Mutating a nanobody against a ParE-like toxin

The target was a ParE-like toxin domain-containing protein from a bacterial type II toxin-antitoxin system.

Target sequence: MWEVRGTARVAKNLKKLQRNIREVVNKGFAVLGQSPFKGKTLKGYSGLRSLAITAPGGEYRIVYTLKPEDKVVLVILVGPREGFYEQLKLLLE

Starting nanobody, numbered sequentially along the chain: DVQLQESGGGLVQAGGSLRLSCAASGSLSRMVVVGWWRQAPGKEREFVARILLDGSTKLADSVKGRFTISIDSAENTLALQMNRLKPEDTAVYYCFALFVNEYWGQGTQVTVSS

Predicted starting complex, target first:
């Protein structure tokens, strides 16, 4: 069981989500704690992975990296599938 | 909590070179991203270069072929080698790192005179 941690930005953004969407995202975090490698690697961002989740109103992505030495999943972005790469680019570039 | 401190800025003639350094209090190799952004007077802060946790690098198109970004693991410093500098490179350069928080340095001024 790995610890799942969000960045400060993720924690703030989770508070802004509708409750039913936030609940699905939290279930996604639980999945990553048990299966940290389940997400797909991201093209163009080696070292990052993305887990797709289905929520009311559409698909969301959980973008994360692994810290195996600490058994930590560090979540750096949660957002809707639409515009997801643009959001990731803004965070990292 | 990570502290970032830039050094190496200054005044240089066009065509010249400068090397910026960023010393970090936490391990740079553990960061999701480390890099350099810059802000010229009256402009928004813009991306210059970054290194992802897998070591891969990216540079802004405006600096490709002229700038090089690297990490010195022994010194735990992030470096930006800037060659063939142009007046358009004049800006405050900021060191940035992403881990549990977003960390910024105080900035160092680079001024390129014609």
């Amino acid at each position: 069981m790995w610890e799942v941690r969000g960045t400060a930005r993720v924690a703030k953004n989770l508070k802004k989500l509708q409750r039913n969407i936030r609940e699905v995202v939290n279930k996604g975090f639980a999945v990553l704690g048990q299966s940290p490698f389940k997400g797909k690697t991201l093209k163009g961002y080696s070292g990052l992975r993305s887990l797709a989740i289905t929520a009311p109103g559409g698909e969301y992505r959980i973008v994360y990296t692994l810290k195996p030495e600490d058994k930590v999943v560090l979540v750096i972005l949660v957002g809707p599938r639409e515009g997801f790469y643009e959001q990731l680019k803004l965070l990292l570039e | 909590d990570v502290q970032l401190q830039e050094s190496g800025g200054g005044l240089v003639q066009a065509g010249g070179s400068l090397r910026l350094s960023c010393a970090a209090s936490g391990s740079l190799s553990r960061m999701v991203v480390v890099g350099w952004w810059r802000q010229a007077p009256g402009k928004e802060r813009e991306f210059v270069a970054r290194i992802l946790l897998d070591g891969s690098t990216k540079l802004a198109d405006s600096v490709k072929g002229r700038f090089t970004i690297s990490i010195d693991s022994a010194e735990n410093t992030l470096a930006l080698q800037m060659n063939r500098l142009k007046p358009e490179d004049t800006a405050v350069y900021y060191c940035f790192a992403l881990f549990v928080n977003e960390y910024w340095g105080q900035g160092t001024q680079v001024t390129v005179s014609s």

All structures and binding outcomes here were computed predictions of interface quality, and none was checked by experiment.

The first variant, p.Val32Glu/p.Leu53Ile, was far less likely to bind, by the model, than the starting nanobody, which remained the template. Val32 in CDR1 had rested against target Ile76, and Leu53 in CDR2 against target Gly47 and Thr65. A charge beside nonpolar Ile76 may have been costly, but the variant could not be placed reliably.

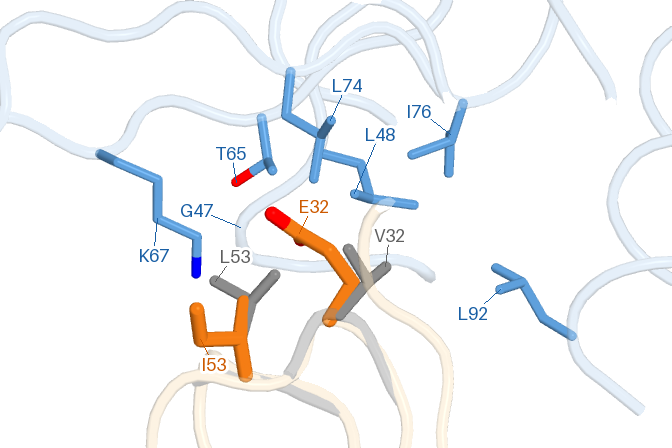
Here p.Val32Glu/p.Leu53Ile is overlaid on the template's pose, with old side chains gray, new ones orange, and target residues, including Gly47, Thr65 and Ile76, blue. The close-ups each come from a single predicted structure, whose polar contacts are dashed; the discussion ignores those that don't recur across predictions.

Next came p.Val33Ile/p.Asp54Tyr, expected to be a weaker binder. Ile33 still met target Leu92, while Tyr54 exchanged a hydrogen bond to target Ser46 for packing against Gly47. The binder also lost Arg50's salt bridge to target Glu93 and Leu98's contact with target Leu91, suggesting that added bulk had shifted the fit.

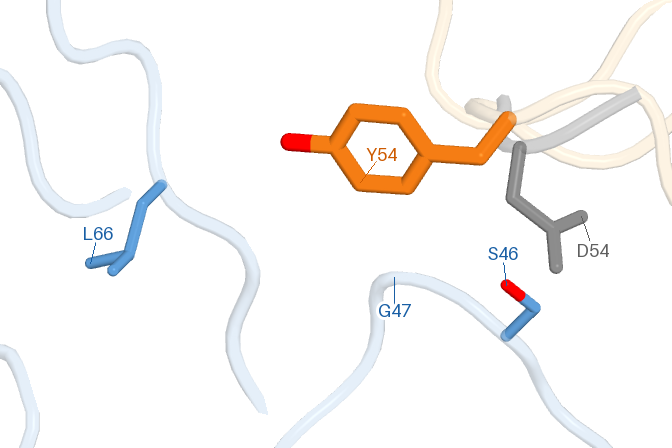
The mutation p.Asp54Tyr appears with target Ser46, Gly47 and Leu66.

With p.Val100Glu, in CDR3, the model judged binding more likely. The backbone hydrogen bond to target Ala8 survived, and the carboxylate added a salt bridge to target Arg5, which valine could not offer. That apparently outweighed a lost bridge between binder Arg30 and target Glu69. This became the template.

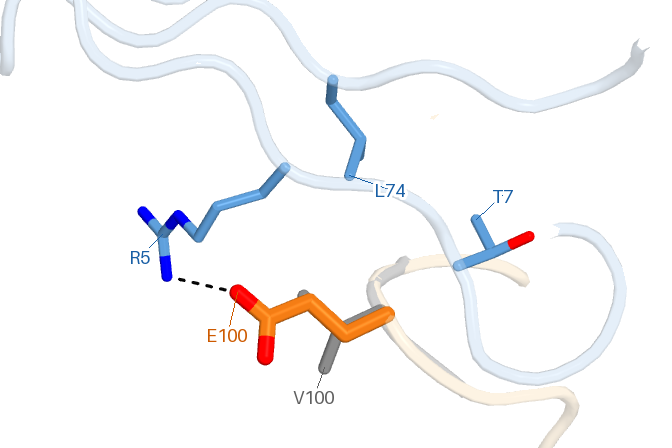
Target Arg5, Thr7 and Leu74 surround p.Val100Glu.

The pair p.Arg50Gln/p.Leu53Glu gave a much weaker predicted binder. These CDR2 mutations removed the charge that had paired with target Glu93 and put an acid where leucine had touched target Thr65. No dependable pose emerged, and either could have been responsible.

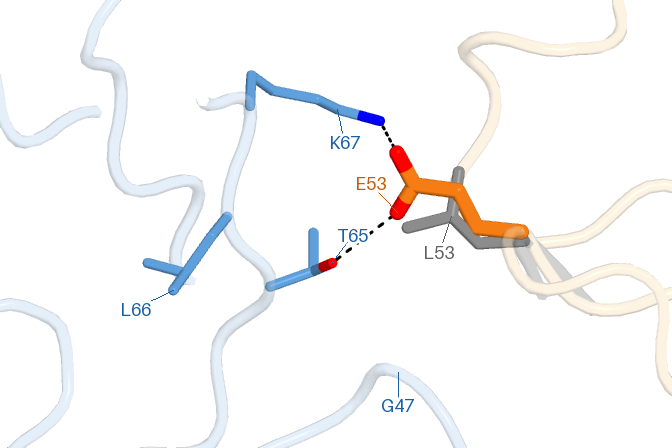
This view shows p.Leu53Glu near target Gly47, Thr65 and Lys67.

The variant p.Asp54Gly/p.Phe99Asp was expected to bind more strongly. In CDR3, Phe99 had lain against target Leu74, whereas Asp99 formed a salt bridge with target Lys67. Gly54 gave up the side-chain bond to target Ser46, but binder Leu53 and Ser56 gained backbone hydrogen bonds to that target loop, perhaps helped by glycine's flexibility. Both mutations entered the template, their contributions unseparated.

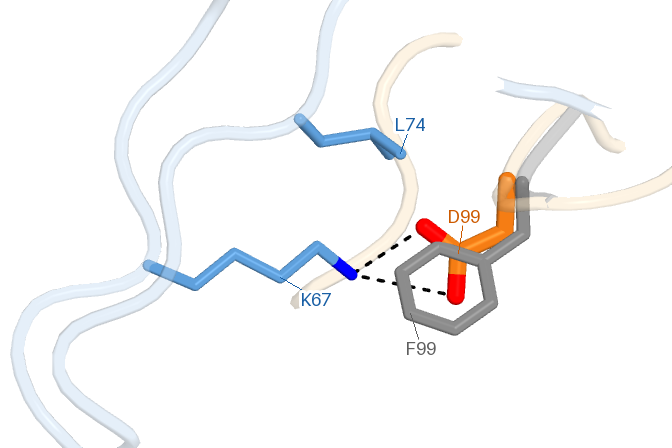
The mutation p.Phe99Asp is drawn beside target Lys67 and Leu74.

A single CDR2 mutation, p.Leu52Gln, made binding far less likely in the model. Leucine had contacted target Tyr45 and Leu92. Glutamine kept Tyr45 and hydrogen-bonded to the backbone of target Ser46, but left Leu92, and binder Leu53 and Ser56 lost bonds to the target loop. A polar amide seemed poorly suited to this hydrophobic spot.

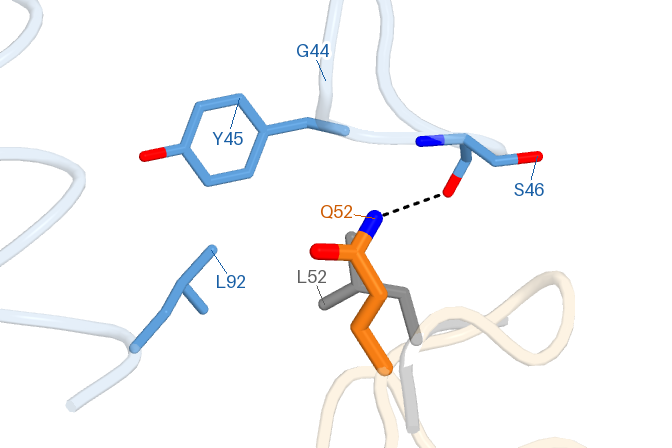
Target Tyr45, Ser46 and Leu92 frame p.Leu52Gln.

For p.Arg30His/p.Gly55Pro, predicted binding was about the same, and the template stood. In CDR1, His30 kept the backbone bond to target Lys67, shedding both a salt bridge to target Asp70 and a like-charge encounter with Lys67, which may have cancelled out. Pro55, like glycine, only grazed target Ser46. Binder Leu53 lost its contacts at little apparent cost.

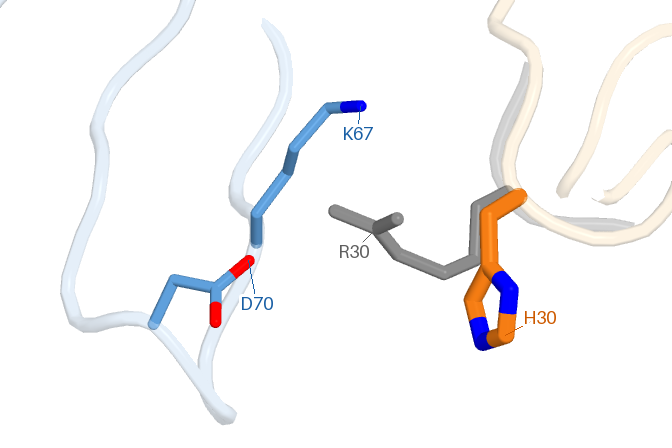
Here p.Arg30His is seen with target Lys67 and Asp70.

Then p.Leu52Met/p.Leu98Asp was predicted to bind much more weakly. The two leucines had covered target Tyr45, Leu92 and Leu91. Charging CDR3 position 98 beside Leu91 was a plausible cause, though without a trustworthy pose the methionine could not be excused.

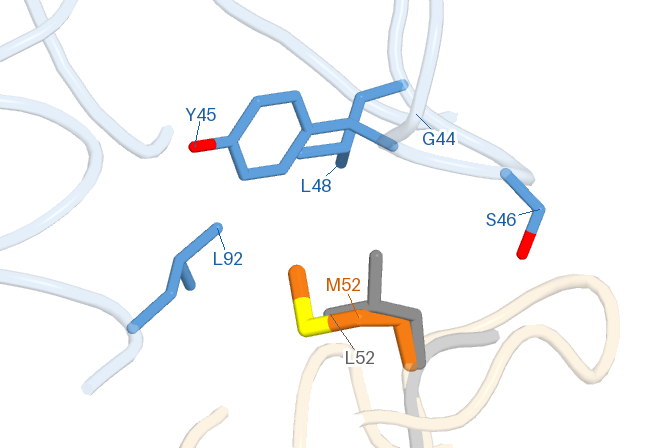
The mutation p.Leu52Met is superimposed on the template's pose near target Tyr45, Leu48 and Leu92.

By the model, p.Ser56Asp/p.Leu98Arg was far less likely to bind. In CDR2, Asp56 retained a backbone bond to target Ser46 but no longer packed against it. Arg98 replaced nonpolar contact with target Leu91 by a hydrogen bond to its backbone. Binder Val33 and Arg50 also lost target Leu92 and Glu93, respectively, suggesting a disturbed fit around the target's C-terminus.

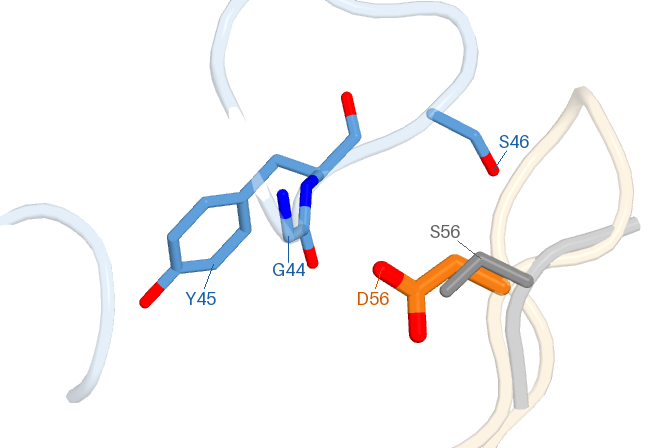
Target Gly44, Tyr45 and Ser46 accompany p.Ser56Asp.

The variant p.Asp99Phe/p.Glu100Val restored the original CDR3 and was expected to be a far weaker binder. Phe99 leaned on target Lys67 and Leu74, and Val100 kept the backbone bond to target Ala8, but the salt bridges to Lys67 and Arg5 were gone. Nonpolar contact apparently could not replace charge pairing on this basic patch.

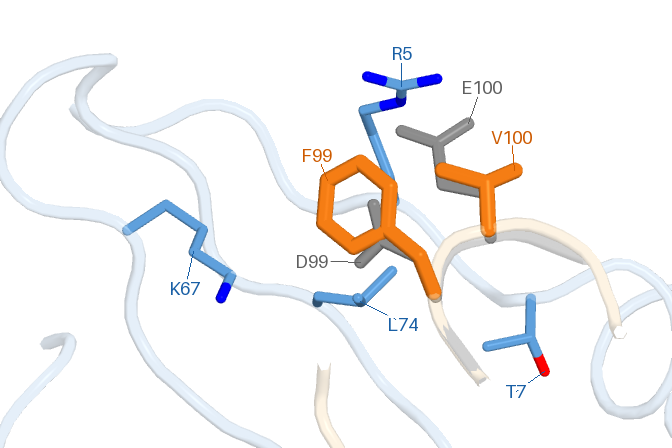
Both mutations of p.Asp99Phe/p.Glu100Val appear with target Arg5, Lys67 and Leu74.

Modelled binding became much less likely with p.Val33Leu/p.Arg50Gln. Val33 in CDR1 had touched target Leu92, and Arg50 had paired with neighboring Glu93. Crowding, the missing charge or both could have mattered, but the pose was too uncertain to tell.

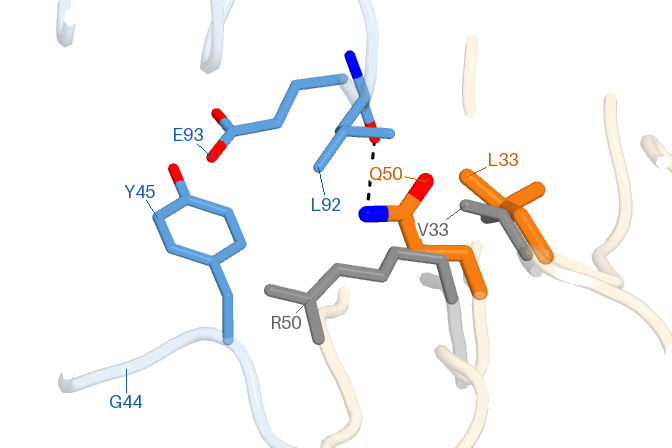
This close-up shows p.Val33Leu/p.Arg50Gln with target Tyr45, Leu92 and Glu93.

The combination p.Leu52Val/p.Glu100His yielded a weaker predicted binder. The shorter Val52 met target Tyr45 and Leu48 but no longer reached Leu92. His100 preserved the contacts with target Ala8 and Leu74, yet merely lay against Arg5, without a salt bridge. Either loss might have explained the decline.

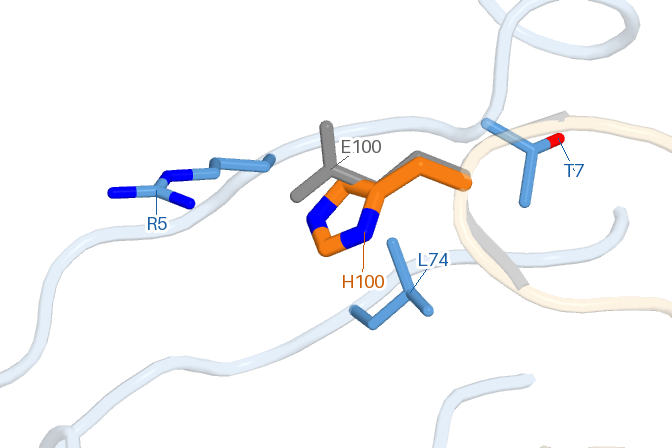
The mutation p.Glu100His sits among target Arg5, Thr7 and Leu74.

On its own, p.Leu52Phe left the nanobody far less likely to bind, according to the model. The ring kept target Tyr45 and Leu92 and added Ser46 and Leu48. However, binder Leu53 and Ser56 lost their backbone hydrogen bonds to the target loop. The extra packing probably came at the price of displacing CDR2.

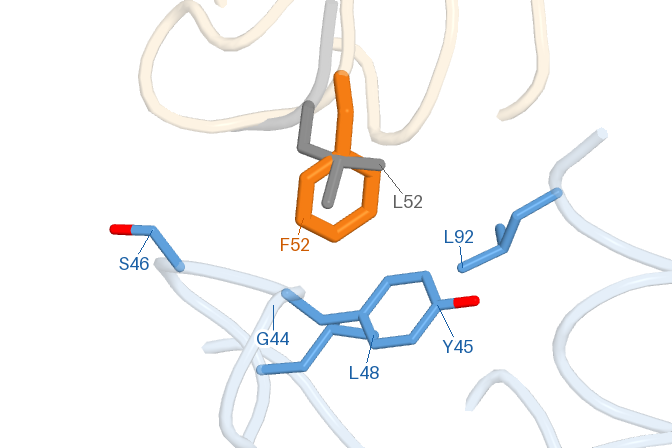
Target Tyr45, Ser46, Leu48 and Leu92 are drawn around p.Leu52Phe.

With p.Val33Ala/p.Leu53Ser, a stronger binder was expected. Ala33 only brushed target Leu92, Ser53 gave up leucine's packing and backbone bonds, and binder Arg30 lost its bridge to target Asp70. In return, binder Gly54 and Ser56 gained hydrogen bonds to target Ser46. The smaller side chains may together have let CDR2 settle against that loop, and both joined the template.

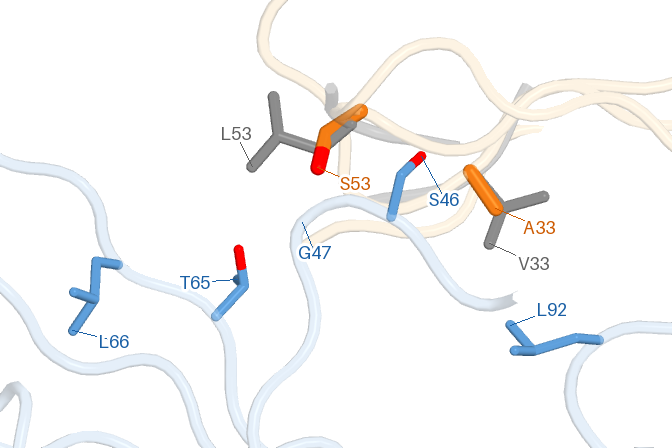
Here p.Val33Ala/p.Leu53Ser appears beside target Ser46, Gly47, Thr65 and Leu92.

The model found p.Arg50Gln/p.Leu98Gln much less likely to bind than this new template. Neutral amides replaced the partners of target Glu93 and Leu91, and no reliable pose resulted. Every variant containing Gln50 had ended this way, which cast suspicion on it, although it was never tested alone.

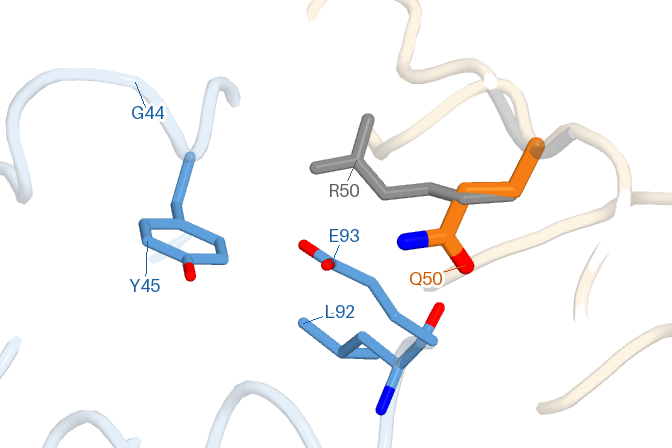
The mutation p.Arg50Gln is laid over the template's pose near target Tyr45, Leu92 and Glu93.

At the same positions, p.Arg50Asn/p.Leu98Val was expected to bind more weakly. Asn50 hydrogen-bonded to the backbone of target Leu92 instead of pairing with Glu93. Val98 contacted Leu92 rather than Leu91, while binder Leu52 lost Leu92. The rearrangement seemingly did not repay those losses, and the template was kept.

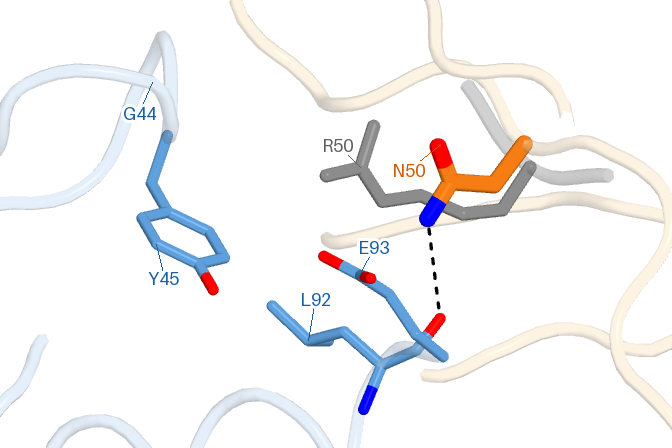
Target Tyr45, Leu92 and Glu93 are shown with p.Arg50Asn.

The best design overall was therefore p.Val33Ala/p.Leu53Ser/p.Asp54Gly/p.Phe99Asp/p.Val100Glu. It had a confidently modelled interface and was expected to be a far stronger binder than the starting nanobody.

Final sequence: DVQLQESGGGLVQAGGSLRLSCAASGSLSRMVAVGWWRQAPGKEREFVARILSGGSTKLADSVKGRFTISIDSAENTLALQMNRLKPEDTAVYYCFALDENEYWGQGTQVTVSS

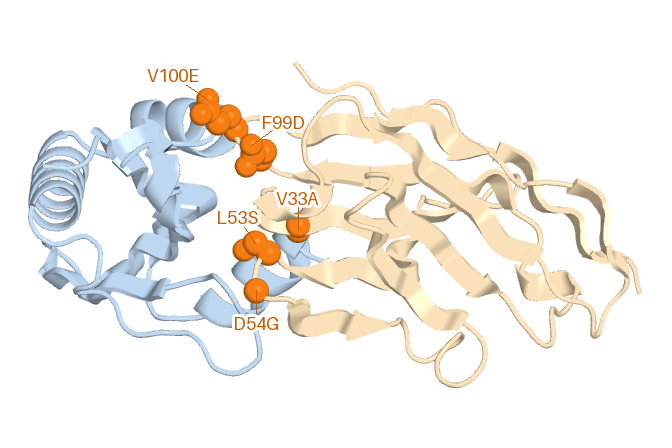
The whole final complex shows the target in pale blue and the binder in pale orange, with side chains that differ from the start as orange spheres.

What did this target want? The predictions favored an acidic CDR3, with Asp99, Glu100 and the unchanged Glu102 facing target Lys67, Arg5 and Arg9. They favored leucine at binder position 52, against target Tyr45 and Leu92, and at 98, against target Leu91. They also favored keeping the positive Arg50 opposite target Glu93, which binder Trp37, Phe47 and Lys58 contacted too, though those were never varied. Binder Val32 supplied a nonpolar partner for target Ile76. Small residues at binder positions 33, 53 and 54, each introduced in a pair, went with a CDR2 that hydrogen-bonded to target Ser46 through residues 54 to 56.

The clearest things to avoid, by the model, were glutamine or phenylalanine at binder position 52 and a return to nonpolar residues at both 99 and 100. On the less direct evidence of paired mutations, the predictions also discouraged neutralizing Arg50, enlarging residue 33, charging position 32 and making position 98 polar or charged.